Mutations in an antibody Fv modelled against a DUF2849 domain-containing protein

The starting design is an antibody Fv set against a helical face and the adjoining loops and strands of a DUF2849 domain-containing protein from Gammaproteobacteria. Structures and outcomes alike are computed, and none comes from an assay.

Target sequence: MKKLLVIRNQNNHYLGRHGEWLDGSHVSALFRTEHRDAALNELFETNIRDFDLRGEILECEIDKHGYPVVELINPIAAVPDAMPATERAGGEALADDNTAT

Starting design: VH: DVQLQESGPSLVKPSQTLSLTCSVTGDPLLAPHLSWIRKFPGNRLEYMGYVNLIGGTGYNPSLKSRISITRDTSKNQYYLDLNSVTTEDTATYYCANDFGEYWGQGTLVTVSA VL: DIVLTQSPATLSVTPGNSVSLSCRASQSISNNLHWYQQKSHESPRLLIKYANTLVSGIPSRFSGSGSGTDFTLSINSVETEDFGMYFCQQPNSKISTFGGGTKLEIK

Structure prediction before any mutation:
């Protein structure tokens, strides 16, 4: 069985495709890779941007749509607006194309 | 799988520096960061601090002036240095990943004149 | 600092009976509470993470509940291998703290 690698932080939130921390309720938004060296490199680069990060790389099963199967451990309260967890002034989202893949 | 093992002296004199090593073997993806925890004779646990993948640290404020946690990625080793020890630093010292899933066996360090 | 207060300090039980161990936080910590078991001469063993999530490989007789400031570890039908120390931990993103522990011993 092929496995995907995702990155989880000390708060049981998962790294998003655009560098945000997500609870995993929208699995299509998560960073994922099949390659261990790519996952380790991404954890390293994320740690540079988040100095206090204590992150880990997790192997996940793949669902029937090709997305990672992850545990929803620490939910984030939904923002009622269309804005995602990462936001910036003057826009819908910070460099984030918030569409499902 | 990953395995953690503490090593270092079992006896240290007051005012000296306590230096311990945590050796990590197995899958490096399972322990990208590491924490030190100690257990005092009364079964009280104390989180001492961590070092992450890029060498960033966080220390317990009660220890901040005396503690240093470092890593050597080429050796897969992590180090605890605790300066100016007293008998109150007598404890069993553990290294662990911060998610609490992997712990070393612990090493008893006695601080005695 | 977040103080975790565990009670009782010692709990005596006959194998086969069920018990509950308490951990109370000095301020709300949401669900950020872990439970560990530590037997004599062994390292701590993670049982429950985030108040109620059972760790893979831990027997289902262990369960956790609570949120905010009041948390409970329950052991249904205690077995002889369950005797030892139990600790709660709040895994703060910067500095974690532990409760004082509850000793579970045979009655």
């Amino acid at each position: 069985m092929k496995k995907l690698l995702v990155i989880r932080n000390q708060n049981n939130h998962y790294l998003g495709r655009h560098g945000e921390w997500l609870d995993g309720s929208h699995v299509s938004a998560l960073f994922r890779t099949e390659h261990r060296d790519a996952a380790l490199n991404e954890l390293f680069e994320t740690n540079i941007r988040d100095f206090d990060l204590r992150g880990e790389i997790l192997e996940c099963e793949i669902d029937k749509h090709g997305y990672p199967v992850v545990e929803l451990i620490n939910p984030i309260a939904a923002v009622p607006d269309a804005m995602p967890a990462t936001e910036r002034a003057g826009g819908e989202a910070l460099a984030d194309d918030n569409t499902a893949t | 799988d990953v395995q953690l093992q503490e090593s270092g002296p079992s006896l240290v004199k007051p005012s000296q520096t306590l230096s311990l090593t945590c050796s990590v073997t197995g899958d490096p993806l399972l322990a990208p960061h590491l924490s030190w925890i100690r257990k005092f004779p009364g079964n009280r646990l104390e989180y001492m601090g961590y070092v992450n993948l890029i060498g960033g640290t966080g220390y317990n404020p009660s220890l901040k002036s005396r503690i240093s946690i470092t890593r050597d990625t080429s050796k897969n080793q992590y180090y605890l240095d605790l300066n100016s020890v007293t008998t109150e630093d007598t404890a069993t010292y553990y290294c662990a990943n911060d998610f609490g899933e992997y712990w070393g066996q612990g090493t008893l360090v006695t601080v005695s004149a | 600092d977040i103080v975790l207060t565990q009670s009782p300090a010692t709990l005596s039980v006959t194998p086969g009976n069920s018990v509950s161990l308490s951990c109370r936080a000095s301020q709300s910590i949401s669900n950020n509470l872990h439970w560990y078991q530590q037997k004599s001469h062994e390292s701590p063993r993670l049982l429950i993470k985030y108040a109620n999530t059972l760790v893979s490989g831990i027997p289902s007789r262990f369960s956790g509940s609570g949120s905010g400031t009041d948390f409970t570890l329950s052991i249904n039908s205690v077995e002889t291998e369950d005797f030892g120390m139990y600790f709660c931990q709040q895994p703060n993103s910067k500095i974690s703290t532990f409760g004082g522990g509850t000793k579970l011993e045979i009655k």

Numbering is sequential along each chain and follows no antibody scheme. Heavy-chain Leu29, Pro32, Leu53 and Ile54 cover a largely hydrophobic target patch comprising Leu40, Leu43, Phe44, Ile48 and Phe51. Target Arg54, in a loop, lies against heavy-chain His33 and Tyr50 and forms a salt bridge with heavy-chain Asp98. Heavy-chain Phe99 rests on target Asn9, Gln10 and Glu56. Each step is compared with the template, the best design up to that point.

The heavy-chain T57S mutant is predicted to bind about as well as the template. The CDR-H2 threonine only grazes target Phe51, and serine makes no lasting contact, so the missing methyl group apparently contributes little. The template is unchanged.

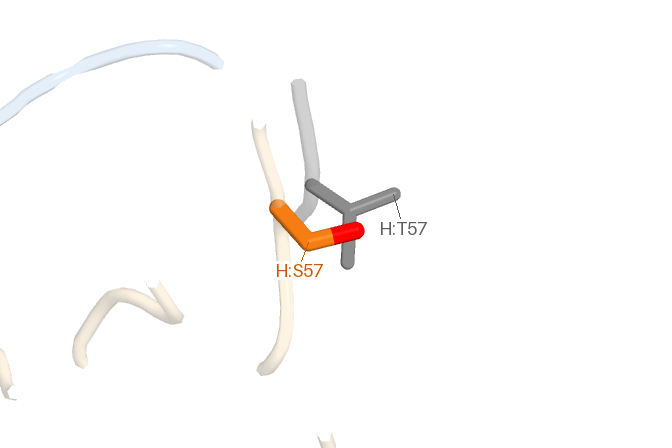
Heavy-chain T57S, with the old side chain gray and the new one orange; target residues, blue in close-ups, are too distant to appear here. Each close-up shows one of several predicted models, with close polar atoms joined by dashes; the discussion ignores those that don't recur across predictions.

For heavy-chain L29M with F99E, the predicted effect on binding is unfavorable. Leu29 in CDR-H1 had lain against target Arg36 and Leu40, while Phe99 in CDR-H3 had covered target Glu56. The mutant cannot be placed reliably. A carboxylate beside that glutamate could be repelled, but the two mutations cannot be separated, and neither is kept.

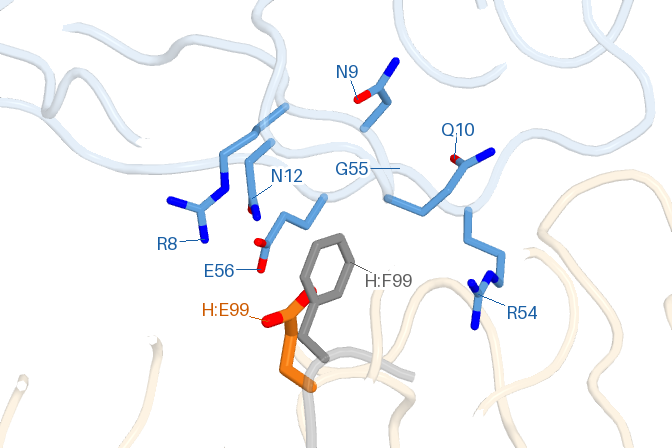
Heavy-chain F99E near target Asn9, Gln10 and Glu56.

Light-chain N92F registers as probably neutral for predicted affinity. The backbone hydrogen bond from this CDR-L3 position to target Arg54 disappears, and phenylalanine finds no stable partner. The bond seems dispensable, and the template stands.

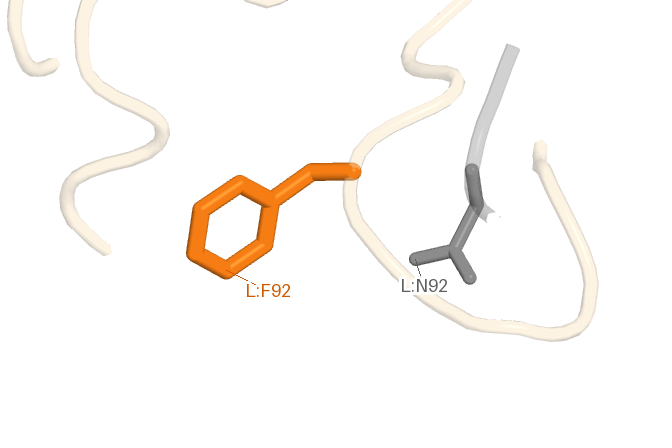
Light-chain N92F, with no target residue near enough to draw.

One would expect the heavy-chain Y50G variant to bind about as tightly as the template. Glycine removes the CDR-H2 ring that lay on target Arg54, and the pose shifts. Heavy-chain Tyr47 and light-chain Asn92 lose their hydrogen bonds to that arginine, while the heavy-chain Ile54 backbone gains one to target Asn47, perhaps in partial compensation. The mutation is not adopted.

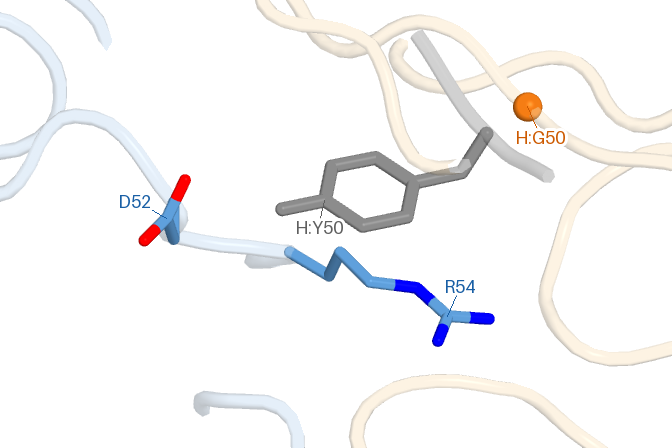
Heavy-chain Y50G beside target Asp52 and Arg54.

Relative to the template, heavy-chain N52W with F99R greatly weakens the predicted association. Asn52 in CDR-H2 had hydrogen-bonded to the backbone of target Phe51 and Leu53, an arrangement that bulky tryptophan is unlikely to reproduce. Arginine also replaces the ring at heavy-chain position 99 with a flexible cation close to target Arg8. No dependable pose emerges to apportion the loss, and the pair is discarded.

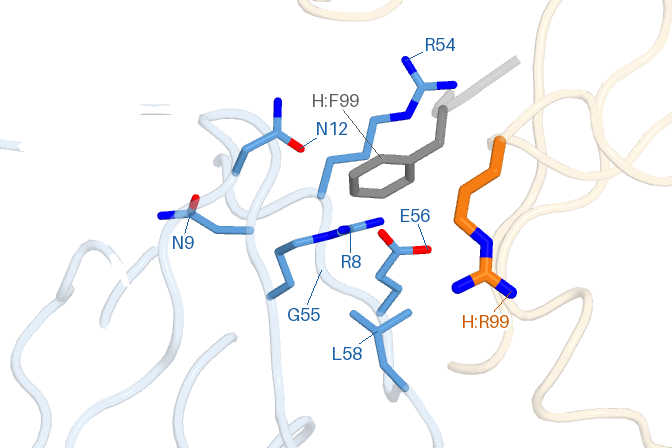
Heavy-chain F99R near target Arg8, Asn9, Arg54 and Glu56.

Combining heavy-chain N52R with light-chain N92D strongly destabilizes the modelled complex. Both asparagine positions had made hydrogen bonds to the target loop spanning Phe51 to Arg54, and the mutant's placement is uncertain. Since light-chain position 92 tolerated phenylalanine, suspicion falls on the long arginine, although the added acid may also matter. Neither is retained.

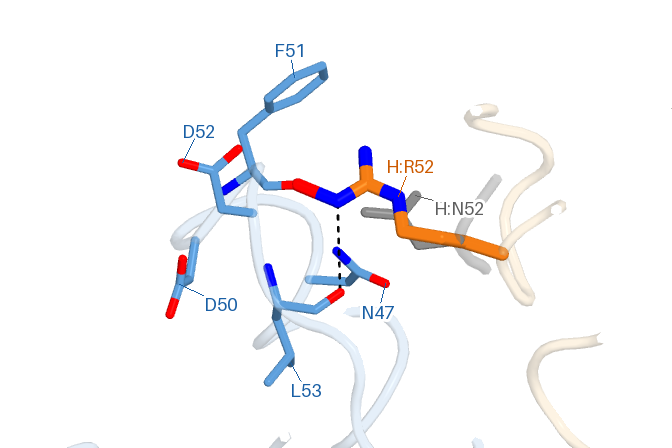
Heavy-chain N52R beside target Asn47, Phe51, Asp52 and Leu53.

The heavy-chain D98E mutant should, by prediction, bind more avidly than the template. This CDR-H3 acid keeps its salt bridge and packing with target Arg54 and now also reaches target Gln10. Heavy-chain Glu101 gains a salt bridge to target Arg8, and light-chain Tyr50 a hydrogen bond to the target Asn11 backbone. The extra methylene may let the loop settle better while preserving the charge pair. This mutant becomes the template.

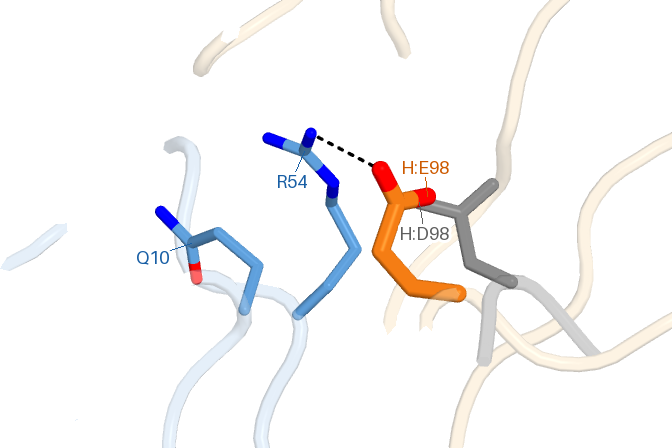
Heavy-chain D98E with target Gln10 and Arg54.

The computed effect of heavy-chain P32I on binding is unfavorable. The CDR-H1 proline touches target Leu43 and Glu56, whereas isoleucine touches target Leu43 and Ile57. Heavy-chain Phe99 also loses contact with target Asn9. The branched side chain may disturb the neighboring fit, and it is not kept.

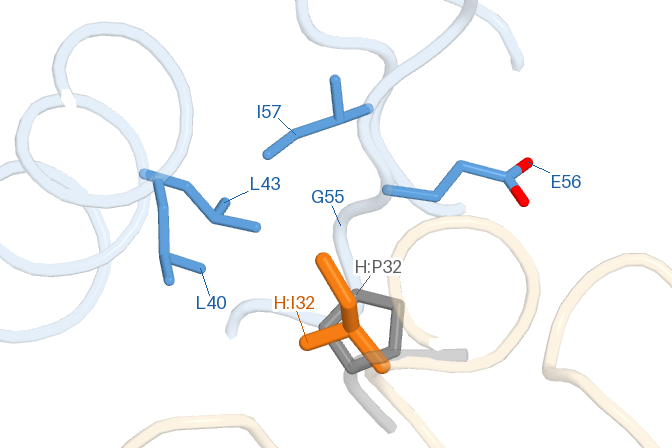
Heavy-chain P32I among target Leu40, Leu43, Glu56 and Ile57.

Heavy-chain P32Q with light-chain P91S points to a large gain in predicted affinity. Heavy-chain Gln32 packs against target Leu40 and Leu43, and both its backbone and that of heavy-chain His33 now hydrogen-bond to target Glu56. In CDR-L3, Ser91 makes a backbone hydrogen bond to target Arg54 where proline had no stable contact. Some contacts lapse, including that of heavy-chain Glu98 with target Gln10. Replacing proline frees a backbone amide and loosens the loop, which may help, though P32I shows that this alone is insufficient. Both mutations enter the template.

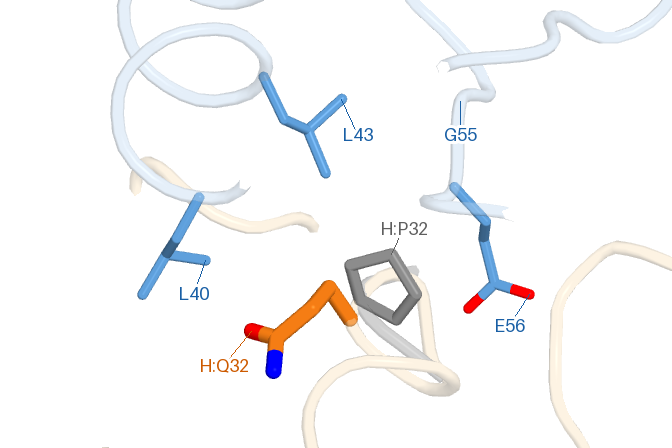
Heavy-chain P32Q among target Leu40, Leu43, Gly55 and Glu56.

One would expect the variant with heavy-chain E98D and light-chain S91P to bind more weakly than the template. Of these two reversions, aspartate preserves the salt bridge to target Arg54, but proline loses the backbone hydrogen bond to it. The bond from heavy-chain His33 to target Glu56 also goes, despite new contacts elsewhere. Heavy-chain Gln32 alone thus does not appear to account for the template's advantage, and the reversions are dropped.

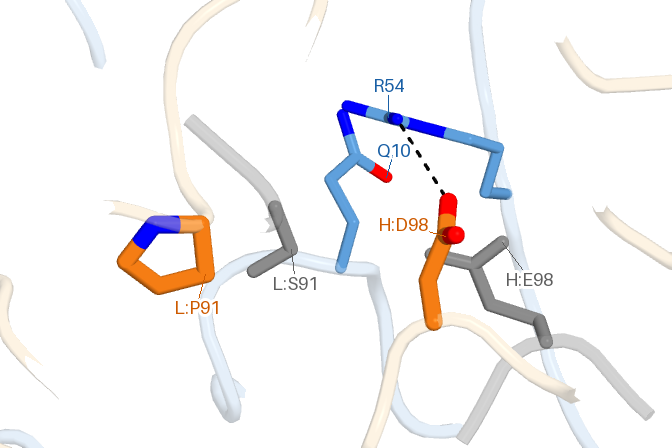
Heavy-chain E98D and light-chain S91P with target Gln10 and Arg54.

Relative to the template, heavy-chain H33D sharply weakens the computed association. The CDR-H1 histidine had packed against target Arg54 and Glu56, and with aspartate no convincing pose is found. Although an acid might seem to suit the arginine, it would also sit near target Glu56 and heavy-chain Glu98, where repulsion and burial of charge are plausible costs. Histidine stays.

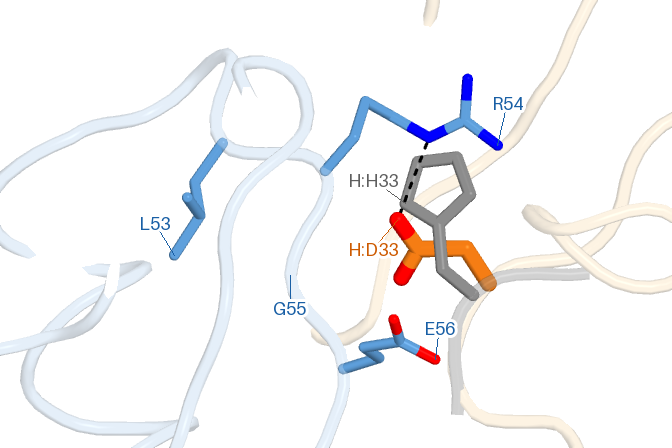
Heavy-chain H33D beside target Arg54, Gly55 and Glu56.

Pairing heavy-chain N52S with I54N severely destabilizes the predicted complex, leaving its geometry unresolved. Serine may be too short to reach the target Phe51 backbone as asparagine did. The other mutation puts a polar amide where isoleucine had nestled among target Phe44, Asn47, Ile48 and Phe51. Either could be responsible, and the template is unchanged.

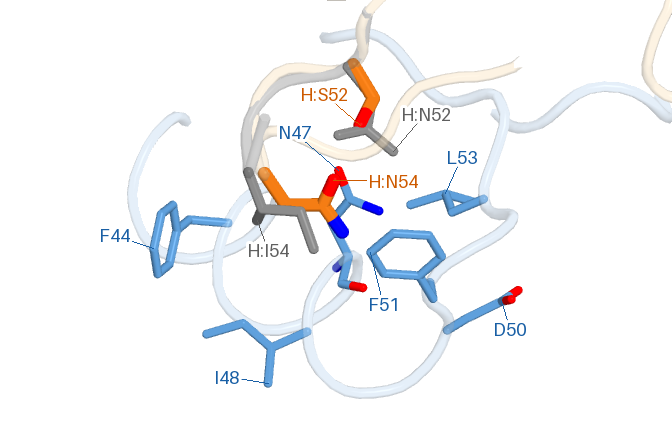
Heavy-chain N52S and I54N, superposed on the template's pose, near target Phe44, Asn47, Ile48 and Phe51.

The mutant carrying heavy-chain H33V and light-chain N32F is expected to bind more avidly than the template. Valine preserves the packing on target Arg54 and Glu56 and the backbone hydrogen bond to the latter, and adds contact with target Gly55. In CDR-L1, phenylalanine lies against target Asn11, whereas asparagine only brushed target Gln10. Heavy-chain Asn52 regains its bond to the target Leu53 backbone, though a few other contacts go. Closer packing at either site could explain the gain, and both mutations are carried forward.

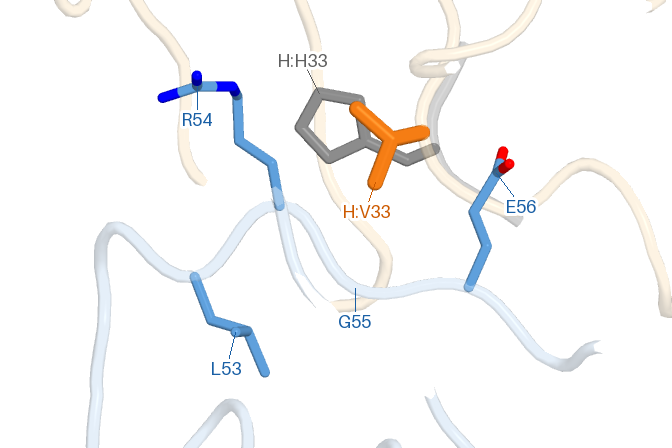
Heavy-chain H33V beside target Arg54, Gly55 and Glu56.

For heavy-chain V33I with F99W, the modelled effect on binding is highly unfavorable. Both larger residues keep their predecessors' partners, and tryptophan even adds a hydrogen bond to target Glu56. However, heavy-chain Gln32 leaves target Leu43, light-chain Tyr50 loses its bond to the target Gln10 backbone, and light-chain Lys49 approaches the like charge of target Arg8. Crowding is possible, but the contacts do not fully explain so large a loss. The pair is rejected.

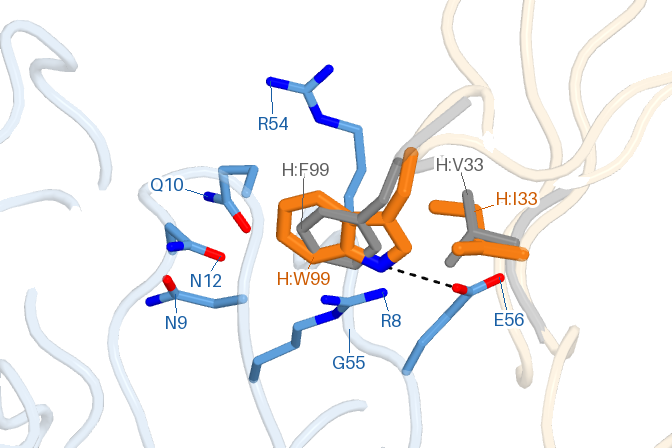
Heavy-chain V33I and F99W near target Arg8, Gln10, Arg54 and Glu56.

Heavy-chain V33P with I54V signals a large loss of predicted affinity. Proline retains only the contact with target Arg54 and forfeits the backbone hydrogen bond to target Glu56, consistent with its lack of an amide hydrogen. The shorter valine at heavy-chain position 54 no longer reaches target Ile48. Heavy-chain Leu29 and Leu30 also leave target Ile57, and new hydrogen bonds elsewhere apparently do not compensate. Neither mutation is kept.

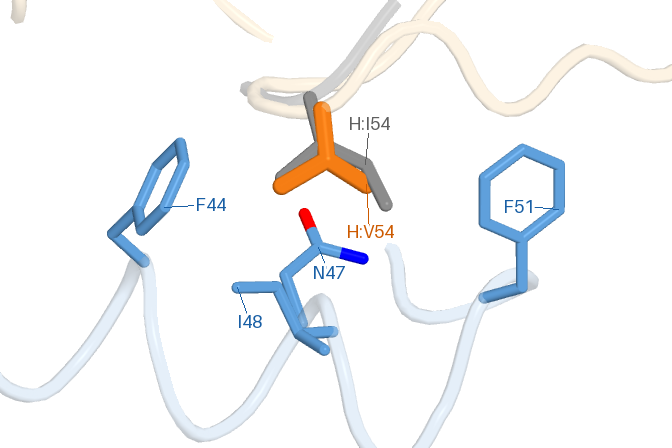
Heavy-chain I54V among target Phe44, Asn47, Ile48 and Phe51.

The best design overall carries heavy-chain P32Q, H33V and D98E with light-chain N32F and P91S. Its interface is modelled with confidence, and it is predicted to bind far better than the starting design.

Final design: VH: DVQLQESGPSLVKPSQTLSLTCSVTGDPLLAQVLSWIRKFPGNRLEYMGYVNLIGGTGYNPSLKSRISITRDTSKNQYYLDLNSVTTEDTATYYCANEFGEYWGQGTLVTVSA VL: DIVLTQSPATLSVTPGNSVSLSCRASQSISNFLHWYQQKSHESPRLLIKYANTLVSGIPSRFSGSGSGTDFTLSINSVETEDFGMYFCQQSNSKISTFGGGTKLEIK

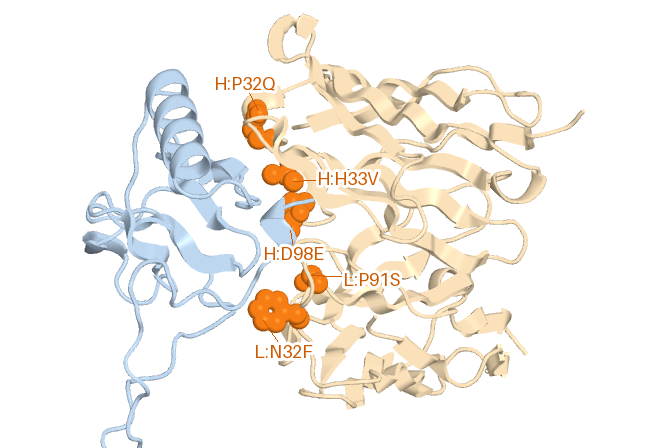
The final complex, with the target pale blue, the Fv pale orange and side chains that differ from the start as orange spheres.

Against this target, the predictions favor aliphatic side chains at heavy-chain positions 29, 53 and 54 over the helical patch, with heavy-chain Asn52 bonding to the adjacent loop backbone. They favor glutamate at heavy-chain position 98 for target Arg54, and glutamine and a compact valine at heavy-chain positions 32 and 33, whose backbones engage target Glu56. Phenylalanine suits heavy-chain position 99 and light-chain position 32, beside target residues 8 to 11. Light-chain Ser91 accompanies these gains, though only D98E improves the prediction as a single mutation. Heavy-chain positions 50 and 57 and light-chain position 92 tolerate the single changes tried. The predictions disfavor aspartate at heavy-chain position 33 and isoleucine at heavy-chain position 32. On the evidence of paired mutations only, they also argue against charge or extra bulk at heavy-chain position 99, proline at heavy-chain position 33, and replacement of heavy-chain Asn52 or Ile54.